# Substitutions in a nanobody against the HARBI1 DDE Tnp4 domain

Target, the DDE Tnp4 domain of the human putative nuclease HARBI1: VDCIHVAIKAPNAEDLSYVNRKGLHSLNCLMVCDIRGTLMTVETNWPGSLQDCAVLQQSSLSSQFEAGMHKDSWLLGDSSFFLRTWLMTPLHIPETPAEYRYNMAHSATHSVIEKTFRTLCSRFRCLDGSKGALQYSPEKSSHIILACCVLHN

Starting nanobody (VHH): ELQLVESGGGLVQAGGSLTVSCAASGFDIILYTMGWSRQAPGKERELVAYINGLGNARYEDTVKGRFTISRDNAKNTLYLQMNSLKPEDTAMYYCARPNTLLPGRYYWGQGTQVTVSG

The two are predicted to dock like this:
């Protein structure tokens, strides 16, 4: 699991809910992929002011795991997320060889979603913030992001 | 403006089937992970099923294999097909959408009552 910010135009000059920590207007998109980089979960409607841990905590995905709807399944997240019984995060200070092996295995597996994001942004350059922002409302931008995710799969 | 209107509830004998619907307006349901919840008398509201924008569905264990969540994007309507109904399925059924601008809150409909006798 990870989040990606997709830049959008300011929907309202007085609305700061979409302003992220870099001072840009964005949607914070929550995504889960499998080991092949196929997207399994996409939530594109979170405002850019909301941090990744808050997005996950408040998401339908978190509610599904807490209700036991994903039996025998775990998510891997980076250090920006809080550890949960269903969410594996890196150890902050590994001390034993086993702990270092855990962090290496976690990083290798979690790198799949990072590669998926790079692939998604390279194929659908409108999602790459360095190429400018989507010039649409948050709702229309969400449609565009979802369509790119469907086409990726 | 945003509205969720549940319908299709009623009285059904144990072992029977029923489909409840949720008509949504003011937003497109494909953009959200949409869900059904239920609340039996004297119990807390519980999650029943979700479907995300990619079409992936998840179910609470006691309904898995009996209930099917689906949507019709052209009608902007969410469905819950309930088969092999049991008396413990008796509850008020609610359609839900997350409020992403006020995290931790949901938009709910008024609910539709499902009563399973027998």
């Amino acid at each position: 699991v990870d989040c990606i910010h997709v830049a959008i135009k300011a929907p309202n000059a007085e609305d700061l809910s979409y302003v992220n920590r870099k001072g840009l207007h964005s949607l914070n998109c929550l995504m889960v992929c499998d080991i092949r980089g196929t997207l399994m979960t996409v939530e594109t409607n979170w405002p850019g002011s909301l941090q990744d841990c808050a997005v996950l905590q408040q998401s339908s995905l978190s509610s599904q795991f807490e209700a036991g709807m994903h039996k025998d399944s775990w998510l891997l997240g980076d250090s920006s997320f809080f550890l949960r019984t269903w969410l594996m995060t890196p150890l902050h200070i590994p001390e034993t060889p086993a702990e270092y092996r855990y962090n290496m295995a976690h990083s290798a597996t979690h790198s799949v979603i990072e590669k998926t994001f790079r692939t998604l942004c390279s194929r659908f350059r409108c999602l790459d913030g360095s190429k400018g922002a989507l010039q649409y409302s948050p709702e229309k931008s969400s449609h565009i992001i979802l369509a790119c995710c469907v086409l990726h799969n | 403006e945003l509205q969720l209107v549940e319908s299709g509830g009623g009285l059904v004998q144990a072992g029977g089937s029923l489909t409840v619907s949720c008509a949504a307006s003011g937003f497109d349901i494909i953009l959200y992970t949409m869900g059904w919840s239920r609340q039996a008398p004297g119990k807390e509201r519980e999650l029943v099923a979700y479907i995300n924008g990619l079409g992936n569905a998840r179910y609470e264990d006691t309904v898995k294999g009996r209930f099917t969540i689906s949507r019709d994007n052209a009608k902007n309507t969410l469905y819950l097909q309930m088969n092999s109904l049991k008396p413990e399925d008796t509850a008020m059924y609610y359609c839900a959408r997350p409020n992403t601008l006020l995290p931790g809150r949901y938009y709910w409909g008024q609910g539709t009552q499902v009563t399973v006798s027998g």

The site combines helices, a strand and adjoining loops. The binder's CDR1 meets target N45 and the helix bearing E139, S142, H143 and L146. CDR2 lies along the target strand from M40 to E43 and reaches M69 and H70. CDR3 covers target W46, P47, L50 and Q58, while the framework touches target S63 and K71. Numbering is sequential along each chain and follows no antibody scheme.

Every structure and outcome here reflects a computational view of the interface, with no measurement behind it. Each design is built from, and compared with, the best so far, called the incumbent.

## Design 1: Y32E, T33N and R58Y

If Y32E, T33N and R58Y are made together, binding is predicted to be poorer. Binder position 32 trades packing against target N45 for a hydrogen bond, N33 bonds to target S60 as well as E43, and Y58 leaves target M69 and bonds to the M40 backbone. In CDR3, T100 loses its bond to the target N45 backbone and L101 leaves target P47. The new polar contacts apparently do not offset the losses, though no single substitution can be blamed.

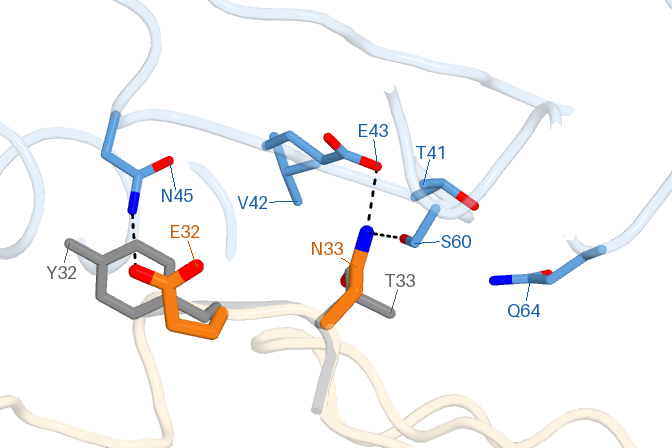
Binder T33N and Y32E, with old side chains in gray and new ones in orange, beside target T41, V42, E43, N45, S60 and Q64 in blue. Throughout, dashed lines are the polar contacts of just the one model drawn; the text goes by what most predictions agree on, which may be fewer bonds.

## Design 2: L31S

In the L31S variant, the binder's modelled hold on the target is weaker. Leucine rests against target S142 and H143. Serine keeps the backbone hydrogen bond to target N45 and adds a bond to H143, but gives up that packing. This suggests that covering the helix with a nonpolar side chain is worth more than an added polar contact.

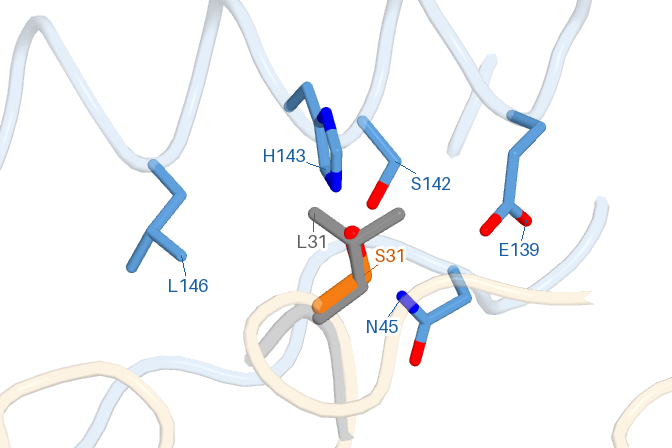
Binder L31S with target N45, E139, S142, H143 and L146.

## Design 3: R58N

My read on R58N is probably no real difference in predicted affinity. Arginine lies against target M69 and H70, whereas the shorter asparagine keeps H70 and hydrogen-bonds to Q64. Binder Y50 also exchanges target M69 for S60. The long, charged side chain seems dispensable, and the starting design remains the incumbent.

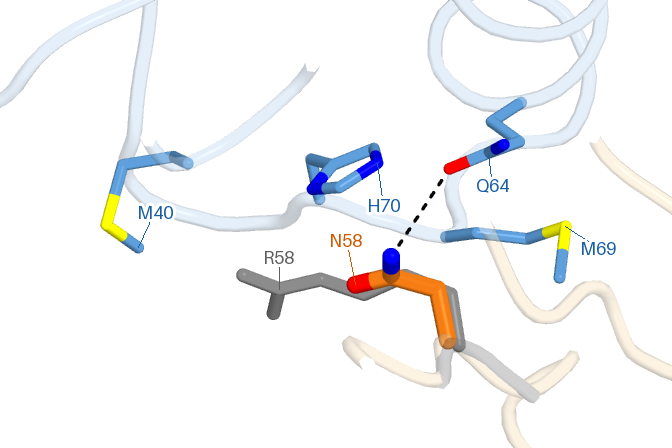
Binder R58N with target M40, Q64, M69 and H70.

## Design 4: L101N

The L101N variant looks, as modelled, like neither a better nor a worse binder than the incumbent. Leucine touches target P47, while asparagine finds no lasting partner. The hydrogen bonds from binder T33 to target E43 and from binder T100 to target N45 also disappear, so none of these contacts appears essential.

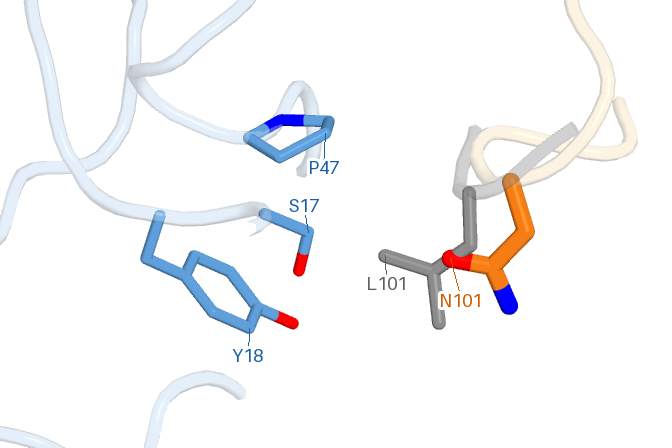
Binder L101N with target S17, Y18 and P47.

## Design 5: R58G

If R58G is made, binding is expected to be better. Glycine gives up arginine's packing against target M69 and H70, but its neighbours gain: framework L47 settles against target Q64 and M69, and binder Y50 hydrogen-bonds to target Q64. Removing the side chain plausibly lets this face sit closer than arginine, asparagine or tyrosine allows. R58G is carried forward.

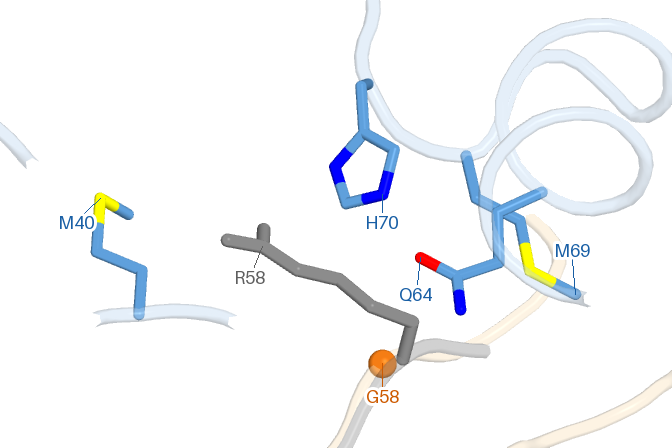
Binder R58G with target M40, Q64, M69 and H70.

## Design 6: G53T

With G53T, the binder's computed hold is about unchanged. Glycine only grazes target L146. Threonine leans on it and hydrogen-bonds to the target V42 backbone. However, binder I30 loses that same leucine and binder Y50 loses its bond to target Q64, so the gains and losses may cancel. The incumbent keeps glycine.

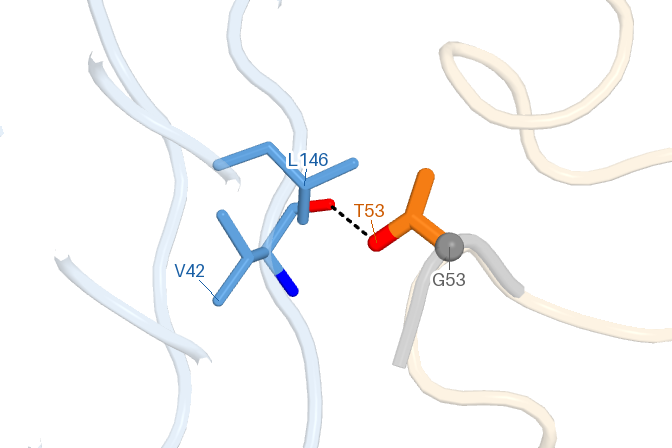
Binder G53T with target V42 and L146.

## Design 7: G53Y

I read G53Y as a large loss in predicted affinity. Where glycine hardly reaches the target, the ring presses against V42, E43, T44 and L146. Elsewhere, binder D28 loses packing with target H143, binder T33 its bond to target E43, and binder L47 its contact with target Q64. Since threonine is tolerated, the likely problem is bulk that shifts the rest of the interface.

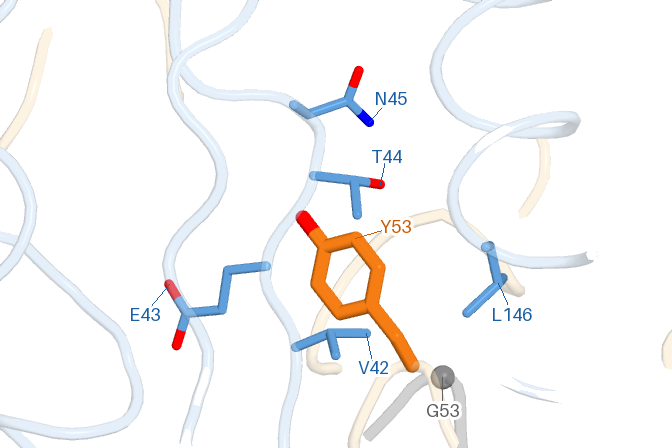
Binder G53Y with target V42, E43, T44, N45 and L146.

## Design 8: N56I, L101S and R105Y

The variant with N56I, L101S and R105Y looks comparable to the incumbent in predicted binding. Binder I56 replaces a hydrogen bond to the target M40 backbone with packing against that residue, perhaps an even trade. Binder S101 lets go of target P47, and position 105 has no stable contact before or after. None is retained.

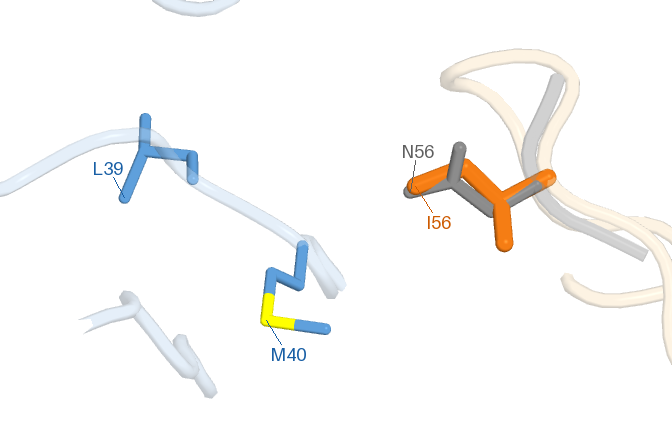
Binder N56I with target L39 and M40.

## Design 9: L101H

If L101H is made, binding is predicted to be slightly better. Histidine preserves the contact with target P47, which asparagine and serine lose, and adds hydrogen bonds to target S17 and Y18. A ring that can both pack and bond may explain the small gain. L101H joins R58G in the incumbent.

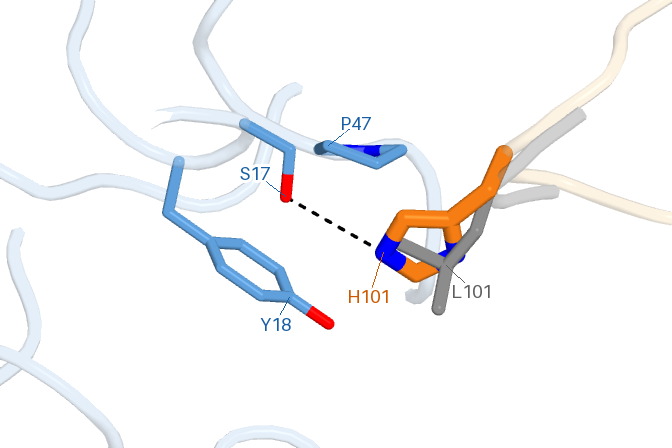
Binder L101H with target S17, Y18 and P47.

## Design 10: I30T, L31T and L54Y

With I30T, L31T and L54Y, the binder's modelled hold is far weaker. In the incumbent, I30 and L31 cover target S142, H143 and L146, and binder L54 lies along target L39 to V42. The variant cannot be placed reliably, so its contacts are unknown. Lost nonpolar surface in CDR1, extra bulk in CDR2, or both could be responsible.

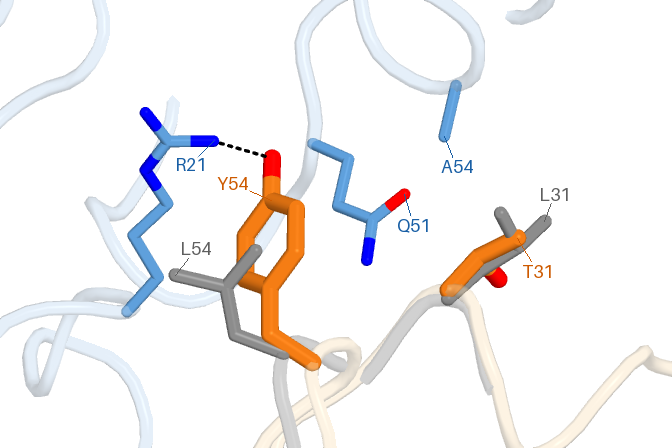
Binder L54Y and L31T, with the old binder laid onto the new pose, beside target R21, Q51 and A54.

## Design 11: N52D, G53A and G58R

My read on N52D, G53A and G58R is probably a loss in computed affinity. Binder D52 bonds to target T41 in place of the M40 backbone, A53 touches target L146, and the restored R58 meets target H70, which binder Y50 loses. Undoing the helpful R58G is a plausible cause, but the new charge at position 52 and the methyl at 53 are not tested separately.

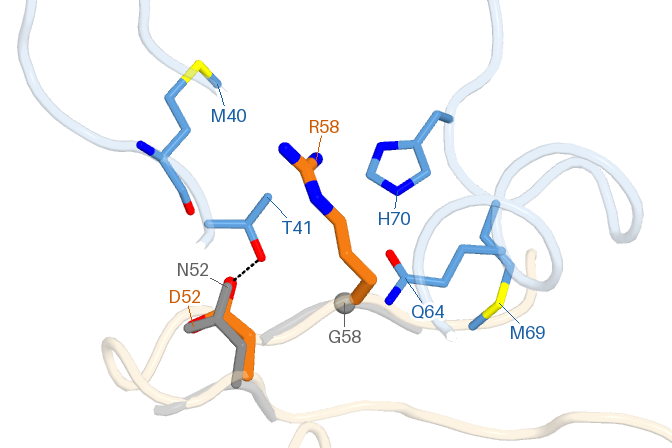
Binder N52D and G58R with target M40, T41, Q64, M69 and H70.

## Design 12: L31I, T100P and H101G

The variant with L31I, T100P and H101G looks, in prediction, like a slightly better binder than the incumbent. Binder I31 keeps leucine's contacts and extends to target E139. P100 stays against target N45 and W46 without threonine's hydrogen bond, while G101 gives up target S17 and Y18 and only skims the surface.

Elsewhere, binder L54 reaches target C149, and binder R105 engages target Q57 and Q58. Proline restricts a backbone and glycine frees it, so CDR3 may be reshaped, but this design cannot apportion the credit. All three substitutions are carried forward.

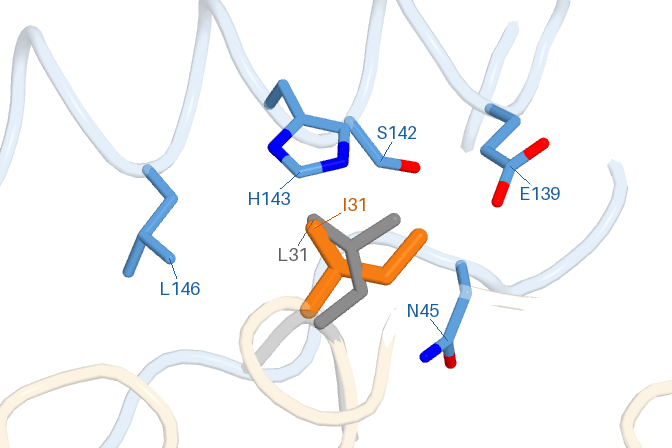
Binder L31I with target N45, E139, S142, H143 and L146.

## Design 13: R105F

If R105F is made, binding is expected to be slightly poorer. Arginine now hydrogen-bonds to target S63 and the backbone of Q57, Q58 and S59, and forms a salt bridge with E66. Phenylalanine can do neither and rests on target S60 and S63, while binder Y106 loses its bond to that latter serine. The ring may fit this polar patch less well.

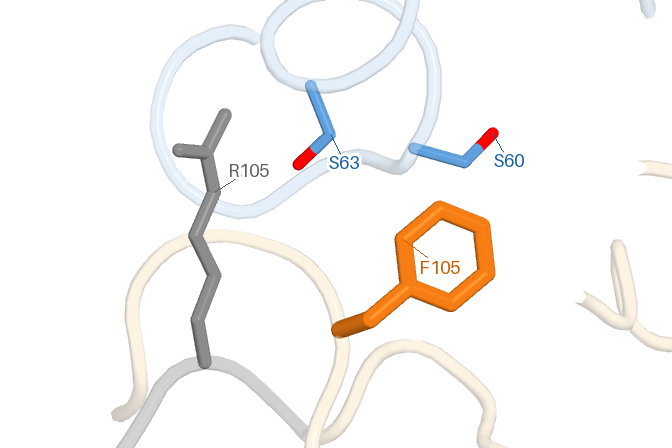
Binder R105F, with the old binder laid onto the new pose, beside target S60 and S63.

## Design 14: D28S, Y59W and R105S

With D28S, Y59W and R105S, the binder's predicted hold is weaker. Binder S28 removes a negative charge near target E139 and keeps the hydrogen bonds, but no longer packs against target H143. Position 59 only brushes target M69 with either ring. Binder S105 loses arginine's polar network, and binder I30 leaves target L146. Any relief of charge repulsion seems outweighed, though the cost cannot be assigned to one substitution.

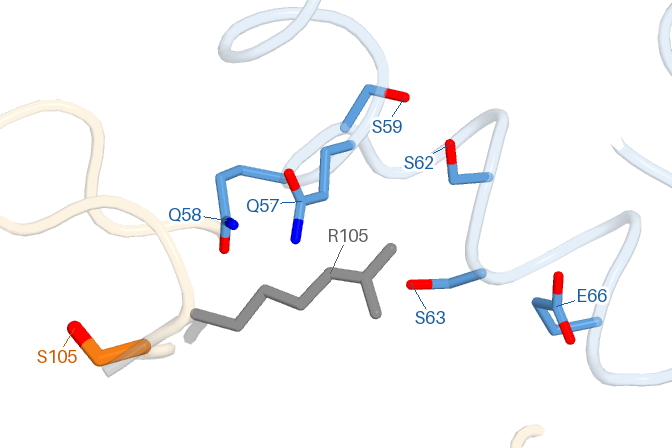
Binder R105S with target Q57, Q58, S59, S62, S63 and E66.

## Design 15: R105T

I read R105T as probably no real difference in predicted affinity. Threonine holds none of arginine's contacts, but binder P103 gains packing against target W46 and L50, and binder D61 against target K71. These may compensate. Losing the arginine network therefore cannot by itself explain the two preceding results. The incumbent keeps R105.

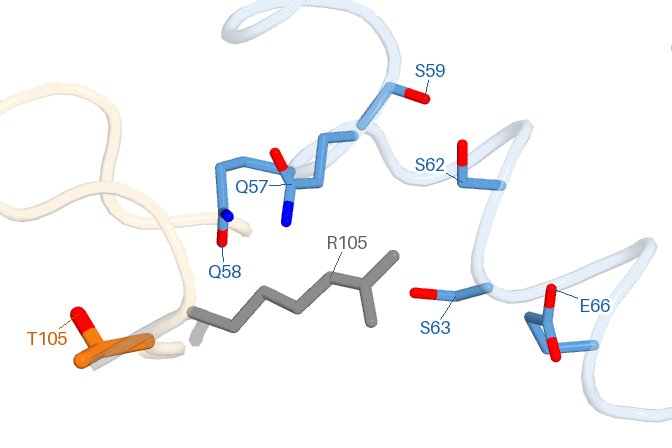
Binder R105T with target Q57, Q58, S59, S62, S63 and E66.

## Design 16: I31N, G53S and L54N

The variant with I31N, G53S and L54N looks, as modelled, like a far worse binder than the incumbent. Beforehand, I31 covers target E139, S142 and H143, G53 sits near target L146, and L54 spans target L39 to V42 and C149. Afterwards, no dependable binding arrangement emerges. Making nonpolar anchors polar is a likely cause, consistent with L31S, though the individual effects are unresolved.

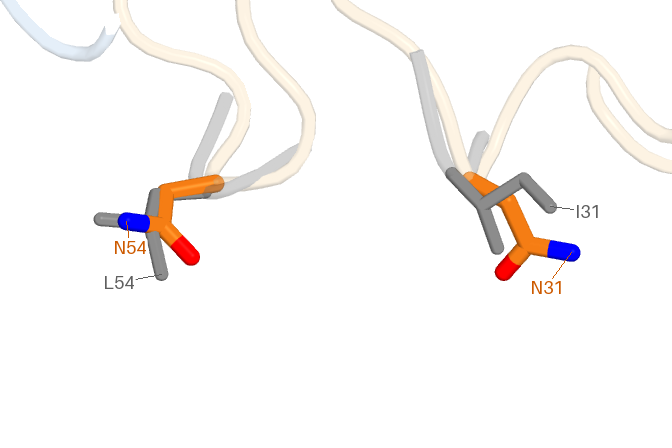
Binder L54N and I31N, with the old binder laid onto the new pose and no target residue close enough to draw.

## Design 17: P100T

If P100T is made, predicted binding is comparable. Threonine lies against target N45 and W46 just as proline does. This reversal suggests that proline is not needed for the slight gain in design 12, leaving L31I, H101G or their combination as the likelier source. The incumbent keeps P100.

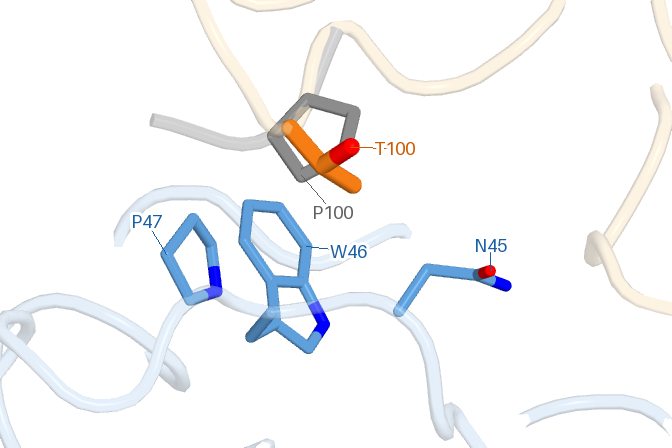
Binder P100T with target N45, W46 and P47.

## The resulting binder: L31I, R58G, T100P and L101G

Design 12 is the overall best, differing from the start by L31I, R58G, T100P and L101G. It is predicted to bind far better than the starting nanobody, and its interface is modelled with confidence.

Final sequence: ELQLVESGGGLVQAGGSLTVSCAASGFDIIIYTMGWSRQAPGKERELVAYINGLGNAGYEDTVKGRFTISRDNAKNTLYLQMNSLKPEDTAMYYCARPNPGLPGRYYWGQGTQVTVSG

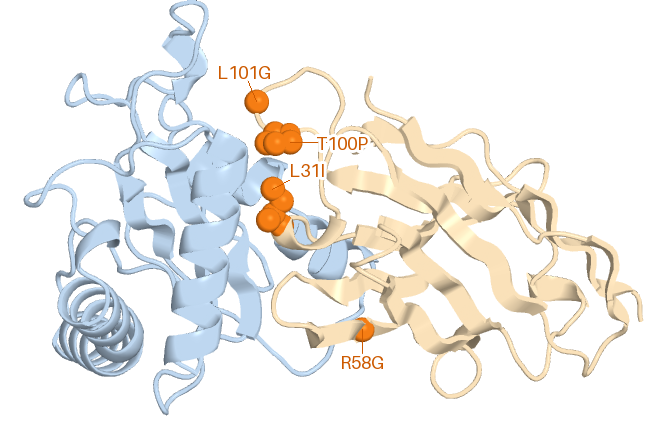
The whole final complex, with the target in pale blue, the binder in pale orange and the side chains that differ from the start as orange spheres.

## What this target wants from a binder

The predictions favor aliphatic side chains on two patches: binder I30 and isoleucine or leucine at 31 against the target helix from E139 to L146, and binder L54 along target L39 to V42. Only position 31 is tested alone, but both designs that alter 31 and 54 together fare far worse. Binder N52 and N56 bond to the target M40 backbone, although isoleucine at 56 is tolerated in combination.

They also favor room in CDR2. Glycine at binder 58 gives the clearest single gain, apparently by letting L47 and Y50 settle around target Q64 and M69. Binder position 53 accepts glycine or threonine.

CDR3 is more permissive. Proline or threonine at 100 covers target N45 and W46, position 101 accepts several residues, and threonine matches arginine at 105 despite losing its contacts.

The predictions argue against small polar residues at binder 31, a bulky ring at 53, a long side chain at 58 and, mildly, phenylalanine at 105. A new contact is best judged alongside what it displaces elsewhere in the interface.